# Substitutions in a minibinder against an HxlR family regulator

A helical surface that mixes hydrocarbon side chains with charged ones poses a double problem: a binder has to cover the greasy parts while leaving the polar groups either wet or suitably paired. The site studied here, on an HxlR family transcriptional regulator from Micromonospora, was of this kind, with leucines, a valine and a proline lying among arginines, glutamines and acidic residues.

Target sequence, possibly a single domain of the protein: MHYRLSSVQACSLARALDVIGDRWTLLIVRDALQGTTRFDGFLRSLGISRNILTDRLNTLIGVGVLDRVPYQDRPTRHEYHLTDRGRELLPVVLAVTQWGDRHLAARQQPEQRVGRRPGPDARSRWRPRATSS

Starting design, a helical minibinder of 81 residues: MSEEEREDEEIKRIVELLKLAAQVYPEVEEVAEVAEEYPEFARENLDLLREYMRFIFNPSREALLEELLERVEEFLRRKGQ

Structure prediction before any mutation:
């Protein structure tokens, strides 16, 4: 039996972290908010293993964040669509992004014209520049 | 479903997402309110609204928001005429 954080922490944050507290789930939600609906789309974007992606998508379906919807009959293929509950994670992802932007970023190269993030940026010797004055 | 109906459903979805984003980015609230109240604003600026949502997790969202706020100001000026 998996040990749930919420079974020893009587708070809503602990309950939320049982769903979204791993390294991949909020990135999956981010991609879904940006229009990714297909399994291979998530794989290409995240570089996540198939087994981990399957597990996280099943968890998100089980808590009502995503719906799995067939879009093709032969062979049967599915899309993963955010529910209303799932879209309410947008401010959560934004708050985490904002904190990361303010406190953890080495400045990235100027954004390119692609619709999703480019592949991993080169990990060069980059130091944050403090604003003078 | 007609293209106009698809666009109307898309605009409704974008407005819902903008209201959610306003919980973190308060200036977005005005864009969401004008787009909801005035469908013609949303239609005139649908490409920019799409672009904002496309880049919302990136710092470039700030320049896009500034542009949206300018479009709101221009639109409201025309309506108050």
């Amino acid at each position: 039996m998996h040990y749930r954080l919420s079974s020893v922490q009587a708070c809503s944050l602990a309950r939320a972290l049982d769903v979204i507290g791993d390294r991949w789930t909020l990135l999956i939600v981010r991609d879904a908010l940006q229009g990714t609906t297909r399994f291979d789309g998530f794989l290409r974007s995240l570089g996540i293993s198939r087994n981990i992606l399957t597990d996280r998508l099943n968890t998100l379906i089980g808590v009502g964040v995503l719906d799995r919807v067939p879009y093709q009959d032969r062979p049967t293929r599915h899309e993963y669509h955010l529910t209303d509950r799932g879209r309410e994670l947008l401010p959560v992802v934004l708050a985490v992004t904002q904190w990361g932007d303010r406190h953890l970023a080495a400045r990235q190269q100027p954004e390119q014209r692609v619709g999703r993030r480019p592949g991993p940026d080169a990990r060069s010797r980059w130091r944050p520049r403090a604003t003078s004055s | 479903m007609s293209e106009e109906e698809r666009e109307d459903e898309e605009i409704k979805r974008i407005v819902e997402l903008l209201k959610l984003a306003a919980q973190v980015y308060p200036e977005v609230e005005e864009v969401a309110e004008v787009a909801e109240e005035y469908p013609e604003f949303a239609r005139e600026n649908l490409d920019l609204l799409r672009e904002y949502m496309r880049f919302i997790f990136n710092p470039s969202r700030e320049a896009l928001l500034e542009e949206l706020l300018e479009r709101v100001e221009e639109f409201l000026r025309r309506k108050g005429q």

Every structure and binding effect described here was predicted by computation, and none was measured. A script chose the substitutions, and each variant was built on the running best and compared with it. Substitutions always refer to the binder.

Variant 1. L17E/R54A/P59L changed Leu17, which rested against target Arg87 and Leu90; Arg54, whose backbone hydrogen-bonded to target Gln34; and Pro59, which grazed target Asp101. The predicted interface was about as stable as before, and the starting design stayed. Ala54 kept the backbone bond and Leu59 met Asp101, but Glu17 lost Arg87, and binder Phe57 slipped off Leu90. Gains and losses may have cancelled.

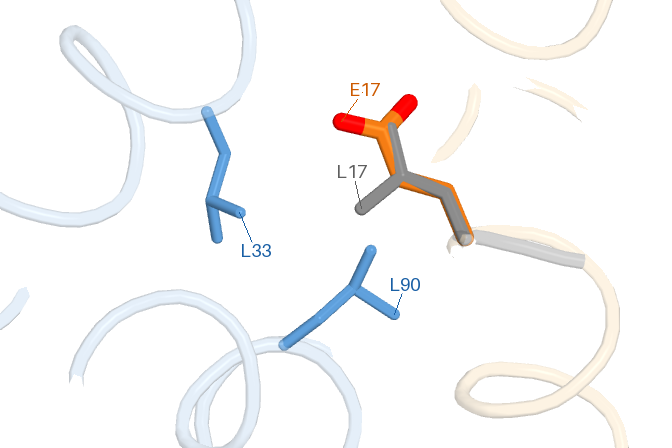
L17E near target Leu33 and Leu90, with the old side chain gray, the new one orange and target residues blue. These views use one predicted model apiece and draw its polar contacts as dashes; a bond that most other predictions lack is treated as absent in the text.

Variant 2. L17F/R54L/F55N/R61M revisited Leu17 and Arg54, and also replaced Phe55, which had no steady partner, and Arg61, which formed a salt bridge with target Asp101. With these in place, the binder was predicted to bind more loosely. Phe17 held only target Leu90, Met61 made no lasting contact, and binder Val24 left target Ala95. Neutral methionine cannot form a salt bridge, which plausibly contributed.

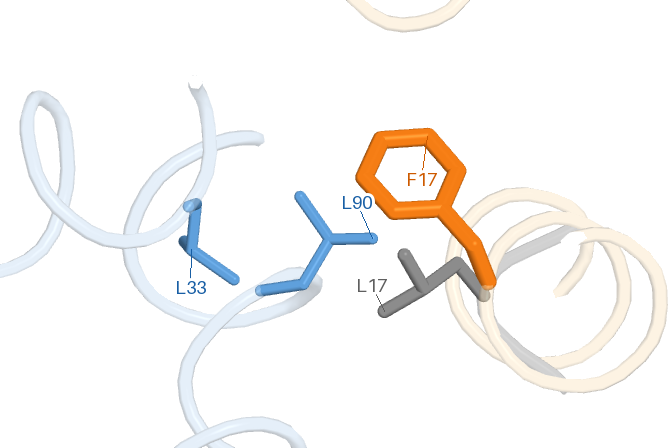
L17F beside target Leu33 and Leu90.

Variant 3. L17M/A21G/I56G/S60Q altered Leu17; Ala21, which brushed target Leu90 and Leu94; the loop residue Ile56, which lay against Leu94; and Ser60, which had no steady contact. Carrying these, the binder formed a weaker computed interaction than the running best. Met17 preserved leucine's contacts, but Gly56 scarcely reached Leu94, and binder Arg61 lost its salt bridge. Glycine removes packing surface and frees the backbone, and either effect could have mattered.

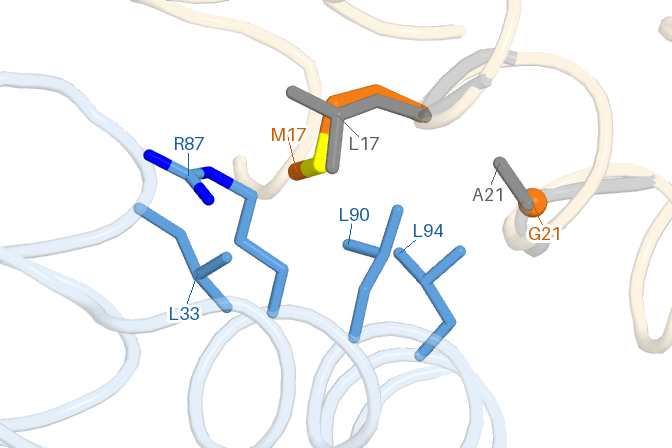
L17M and A21G with target Leu33, Arg87, Leu90 and Leu94.

Variant 4. A21I/I56R/P59K replaced Ala21 and Ile56, both beside target Leu94, and Pro59, at the edge of target Asp101. The modelled interface was far less stable. No reliable bound arrangement emerged, so new contacts could not be read. Crowding at position 21 or a charge next to the hydrophobic Leu94 might have been responsible.

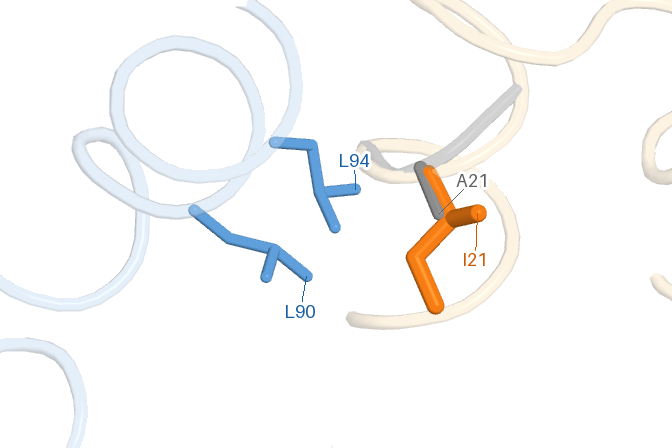
A21I laid onto the earlier pose, near target Leu90 and Leu94.

Variant 5. V24S/M53A/F57V/R61H changed Val24, which touched target Pro91, Leu94 and Ala95; Met53, which skimmed target Leu90; the salt-bridging Arg61; and the loop residue Phe57, which nestled among target Arg30, Leu33, Gln34, Leu90, Val93 and Leu94. Once they were made, the binder was expected to bind far more loosely. Its placement became uncertain. Shrinking several hydrophobic side chains while removing a charge partner probably left too little to hold it.

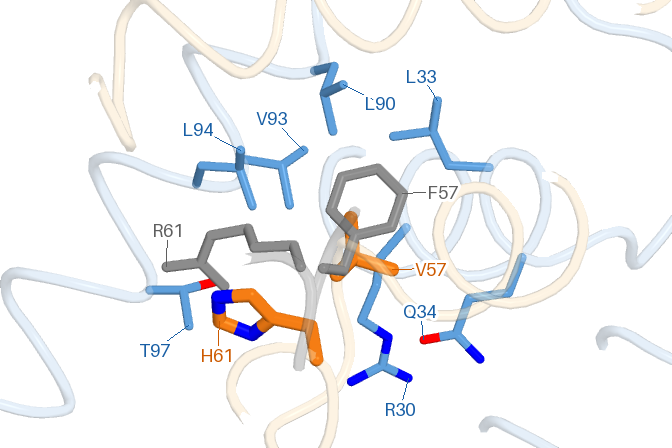
F57V and R61H, with target residues including Leu33, Val93 and Leu94.

Variant 6. R54A/P59L changed Arg54 in helix 3, backbone-bonded to target Gln34, and Pro59 in helix 4, marginally in reach of target Asp101. The binder carrying this pair had a stronger predicted interaction and became the running best. The bond to Gln34 survived, as it needs no particular side chain, and Leu59 settled against Asp101. Leucine may have added contact or suited the helix better than proline, though neither substitution was tested alone. Variant 1 differed only by L17E, which apparently offset the gain there.

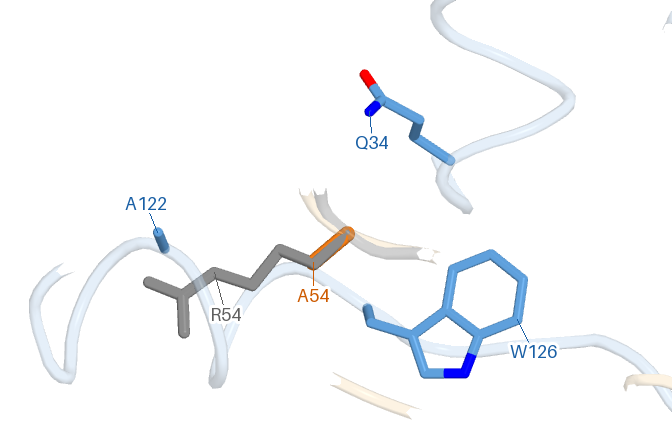
R54A with target Gln34, Ala122 and Trp126.

Variant 7. E10K/L59N/S60P replaced Glu10, which had no steady partner; the new Leu59, against target Asp101; and Ser60, which now lightly touched target Pro118. The interface was predicted to be much less stable, and no dependable pose was found. Proline lacks the amide hydrogen used in helical bonding, so it may have distorted helix 4 just as the neighbouring leucine contact was removed.

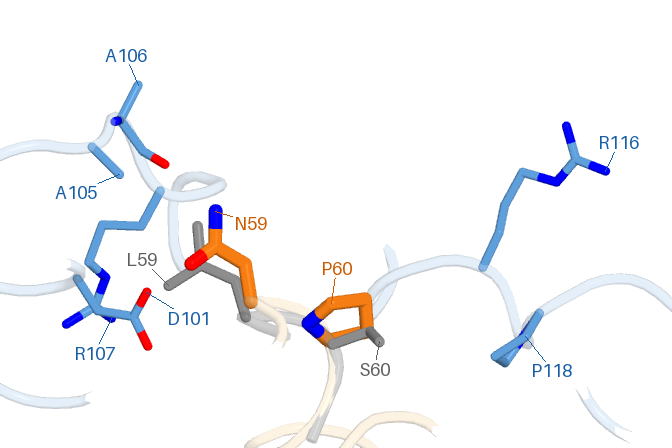
L59N and S60P laid onto the earlier pose, with target residues including Asp101 and Pro118.

Variant 8. Q23T/A54R/L59P/E67R reversed both adopted substitutions, beside target Gln34 and Asp101, and changed Gln23, which lay on target Pro91, and the noncontacting Glu67. So altered, the binder was computed to bind more loosely. Arg54 retained the backbone bond, but Pro59 lost Asp101 and the shorter Thr23 hardly reached Pro91. Reduced packing at both places was a likely cause.

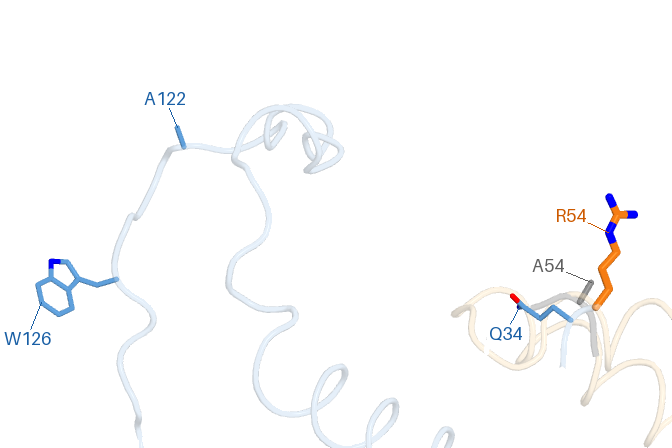
A54R with target Gln34, Ala122 and Trp126.

Variant 9. L17M/M53A/R61M/A63Y changed Leu17, on target Arg87 and Leu90; Met53, now grazing target Gln34; Arg61, paired with target Asp101; and Ala63, which lacked a steady contact. With this set, the predicted interaction was far weaker than that of the running best. The binder could not be placed with confidence. Losing the salt bridge was again a suspect, and trimming Met53 might have loosened the binder's own fold.

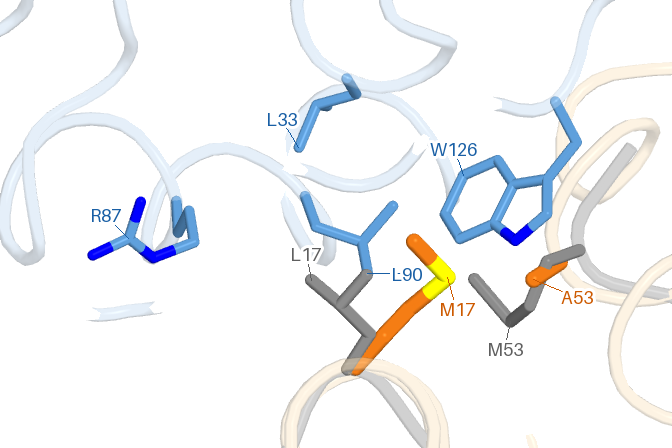
L17M and M53A laid onto the earlier pose, near target Leu33, Arg87, Leu90 and Trp126.

Variant 10. L17E/N45M replaced Leu17, still against target Arg87 and Leu90, and Asn45, a helix 3 residue with no steady target partner. The computed interface was roughly as stable as before, so variant 6 remained the running best. Glu17 formed a salt bridge with Arg87 and still touched Leu90, while Met45 found no partner and binder Phe57 lost Leu90. The new charge pair may only have repaid the lost packing.

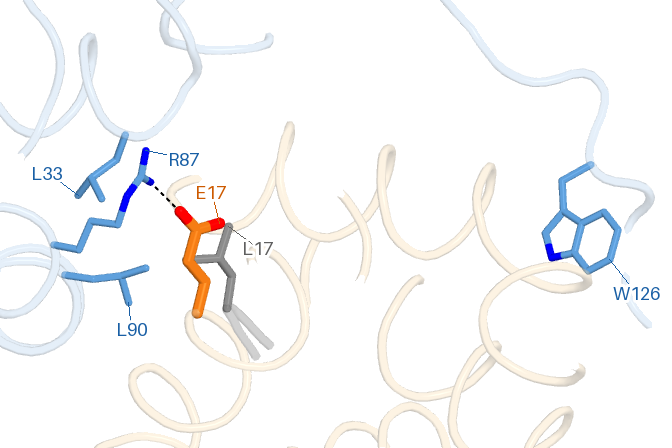
L17E with target Leu33, Arg87, Leu90 and Trp126.

Variant 11. R13K/E51I/F57P/L64Y changed Arg13, which lay against the like-charged target Arg87; Glu51, on target Pro118; Phe57, in its patch around target Leu33 and Val93; and the noncontacting Leu64. After these substitutions, the binder was predicted to hold the target far more loosely. Pro57 reached only target Gln34, the other new residues made no steady contact, and binder Arg61 lost its salt bridge. Proline's small ring probably could not cover the surface that phenylalanine had buried.

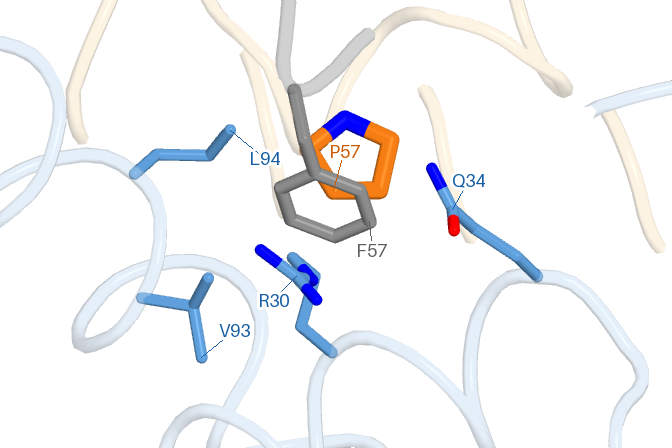
F57P with target Arg30, Gln34, Val93 and Leu94.

Variant 12. E9Y/L17I/V24Q/E51Y replaced the noncontacting Glu9; Leu17, on target Arg87 and Leu90; Val24, on target Pro91, Leu94 and Ala95; and Glu51, on target Pro118. The resulting binder had a weaker modelled interaction than the running best. Gln24 hydrogen-bonded to target Gln98, Tyr51 met target Trp126, and binder Tyr25 bonded to the Leu94 backbone, but Ile17 lost Arg87 and Gln24 lost Pro91. New hydrogen bonds replace bonds to water, so they may not have compensated for the packing given up.

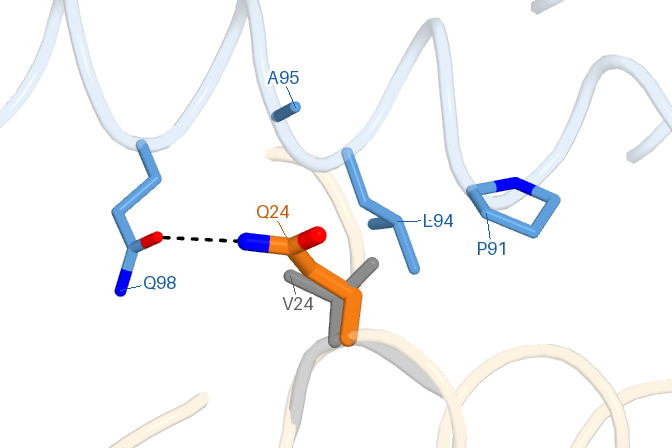
V24Q with target Pro91, Leu94, Ala95 and Gln98.

Variant 13. R13W/R50W/R61Y put aromatic rings in place of Arg13, beside target Arg87; Arg50, which had no steady contact; and Arg61, the partner of target Asp101. The predicted interface was far less stable, with no trustworthy pose to inspect. Tyrosine could not have supplied the salt bridge, although the bulky tryptophans may also have interfered.

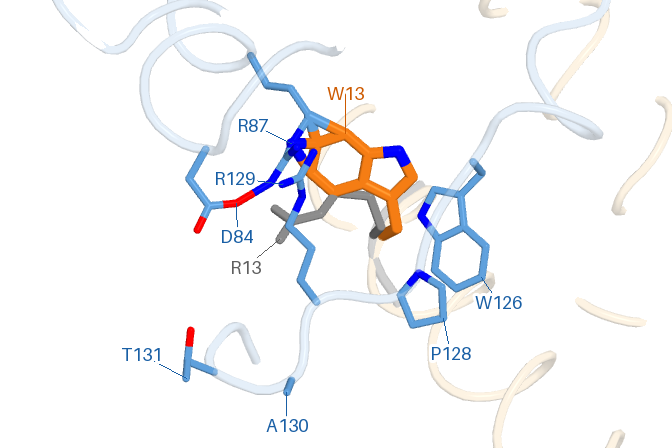
R13W with target residues including Asp84, Arg87 and Trp126.

Variant 14. L17E/Y25E/A54R changed Leu17, on target Arg87 and Leu90; the loop residue Tyr25, against target Leu94 and Gln98; and Ala54, backbone-bonded to target Gln34. With these installed, the binder was predicted to bind more tightly, and it became the running best. Glu17 paired with Arg87, both Glu25 and the backbone of binder Val24 hydrogen-bonded to Gln98, and binder Arg61 reached Leu94. Arg54 kept its bond, while binder Phe57 left Leu90. Since L17E had brought no gain in earlier combinations, the bonds to Gln98 were a plausible contributor, but Y25E was never isolated.

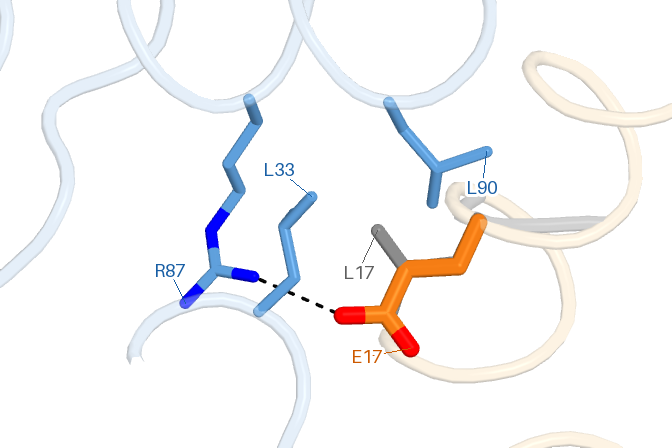
L17E with target Leu33, Arg87 and Leu90.

Variant 15. E27K/E29L/E44R/R54A replaced Glu27 in helix 2, which just brushed target Arg129; Glu29 and Glu44, which had no steady contacts; and Arg54, at target Gln34. Carrying these, the binder formed a stronger predicted interaction and took over as the running best. Ala54 maintained the backbone bond and binder Val24 regained target Ala95, but Lys27, Leu29 and Arg44 had no steady partners. The contacts explained little; altered overall charge or helix stability might have played a part.

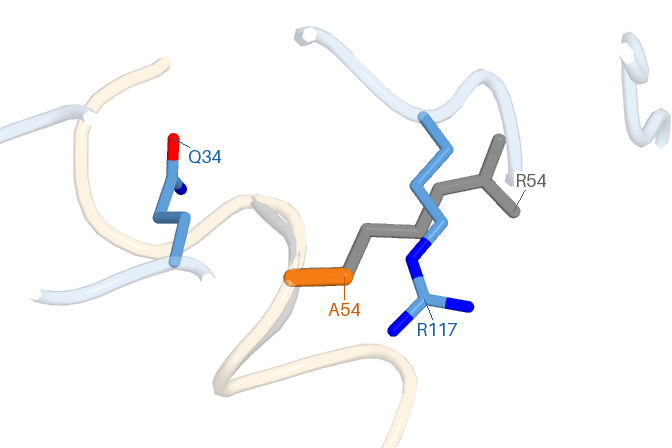
R54A with target Gln34 and Arg117.

Variant 16. L20H/F55Q/F57Y/R61L changed Leu20, which lay across target Arg87, Glu88, Leu90 and Pro91; Phe55, now against target Arg117 and Pro118; Phe57, still by target Leu33 and Val93; and Arg61, at target Leu94 and Asp101. The interface was computed to be far less stable, and no convincing pose remained. Adding polar groups at packed positions while removing the salt bridge probably disturbed several contacts at once.

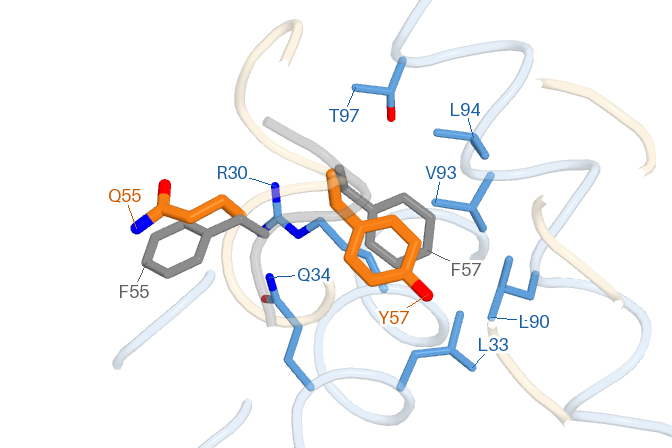
F57Y and F55Q, with target residues including Arg30, Leu33, Val93 and Leu94.

The best design overall was variant 15, with predicted binding far better than at the start and a confidently modelled interface. It carried L17E/Y25E/E27K/E29L/E44R/R54A/P59L.

Final sequence: MSEEEREDEEIKRIVEELKLAAQVEPKVLEVAEVAEEYPEFARRNLDLLREYMAFIFNLSREALLEELLERVEEFLRRKGQ

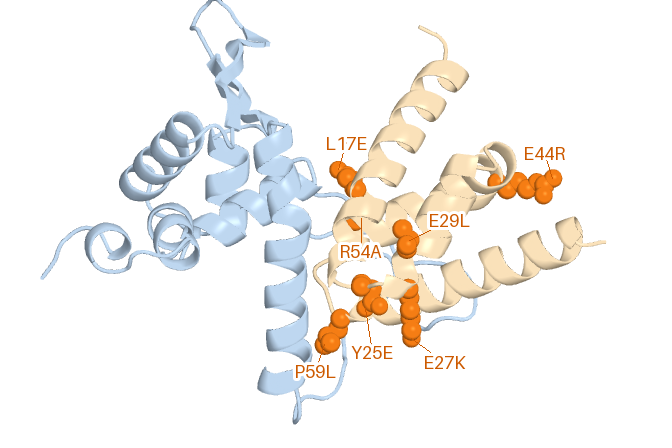
The final complex, with the target pale blue, the binder pale orange and side chains that differ from the start as orange spheres.

The predictions favored keeping a hydrophobic centre on the binder: phenylalanine at 57 against target Leu33, Val93 and Leu94, and aliphatic side chains at 20, 24 and 56 along the target stretch from Leu90 to Ala95. They also favored arginine at 61, opposite target Asp101. Every variant that replaced Phe57 or Arg61 fared worse, though always alongside other substitutions.

Around that centre, the favored design placed Gln23 on target Pro91, Leu59 on target Asp101, and Phe55 on target Arg117 and Pro118. Position 54 bonded to target Gln34 through its backbone, so alanine sufficed. Position 17 accepted leucine or glutamate against target Leu90, and position 25 accepted glutamate, but neither glutamate's polar bond persisted in the final model. The predictions argued against combinations that shrank the central side chains or made them polar, removed the positive charge at 61, or introduced glycine or proline in and around the binder's Phe57 loop.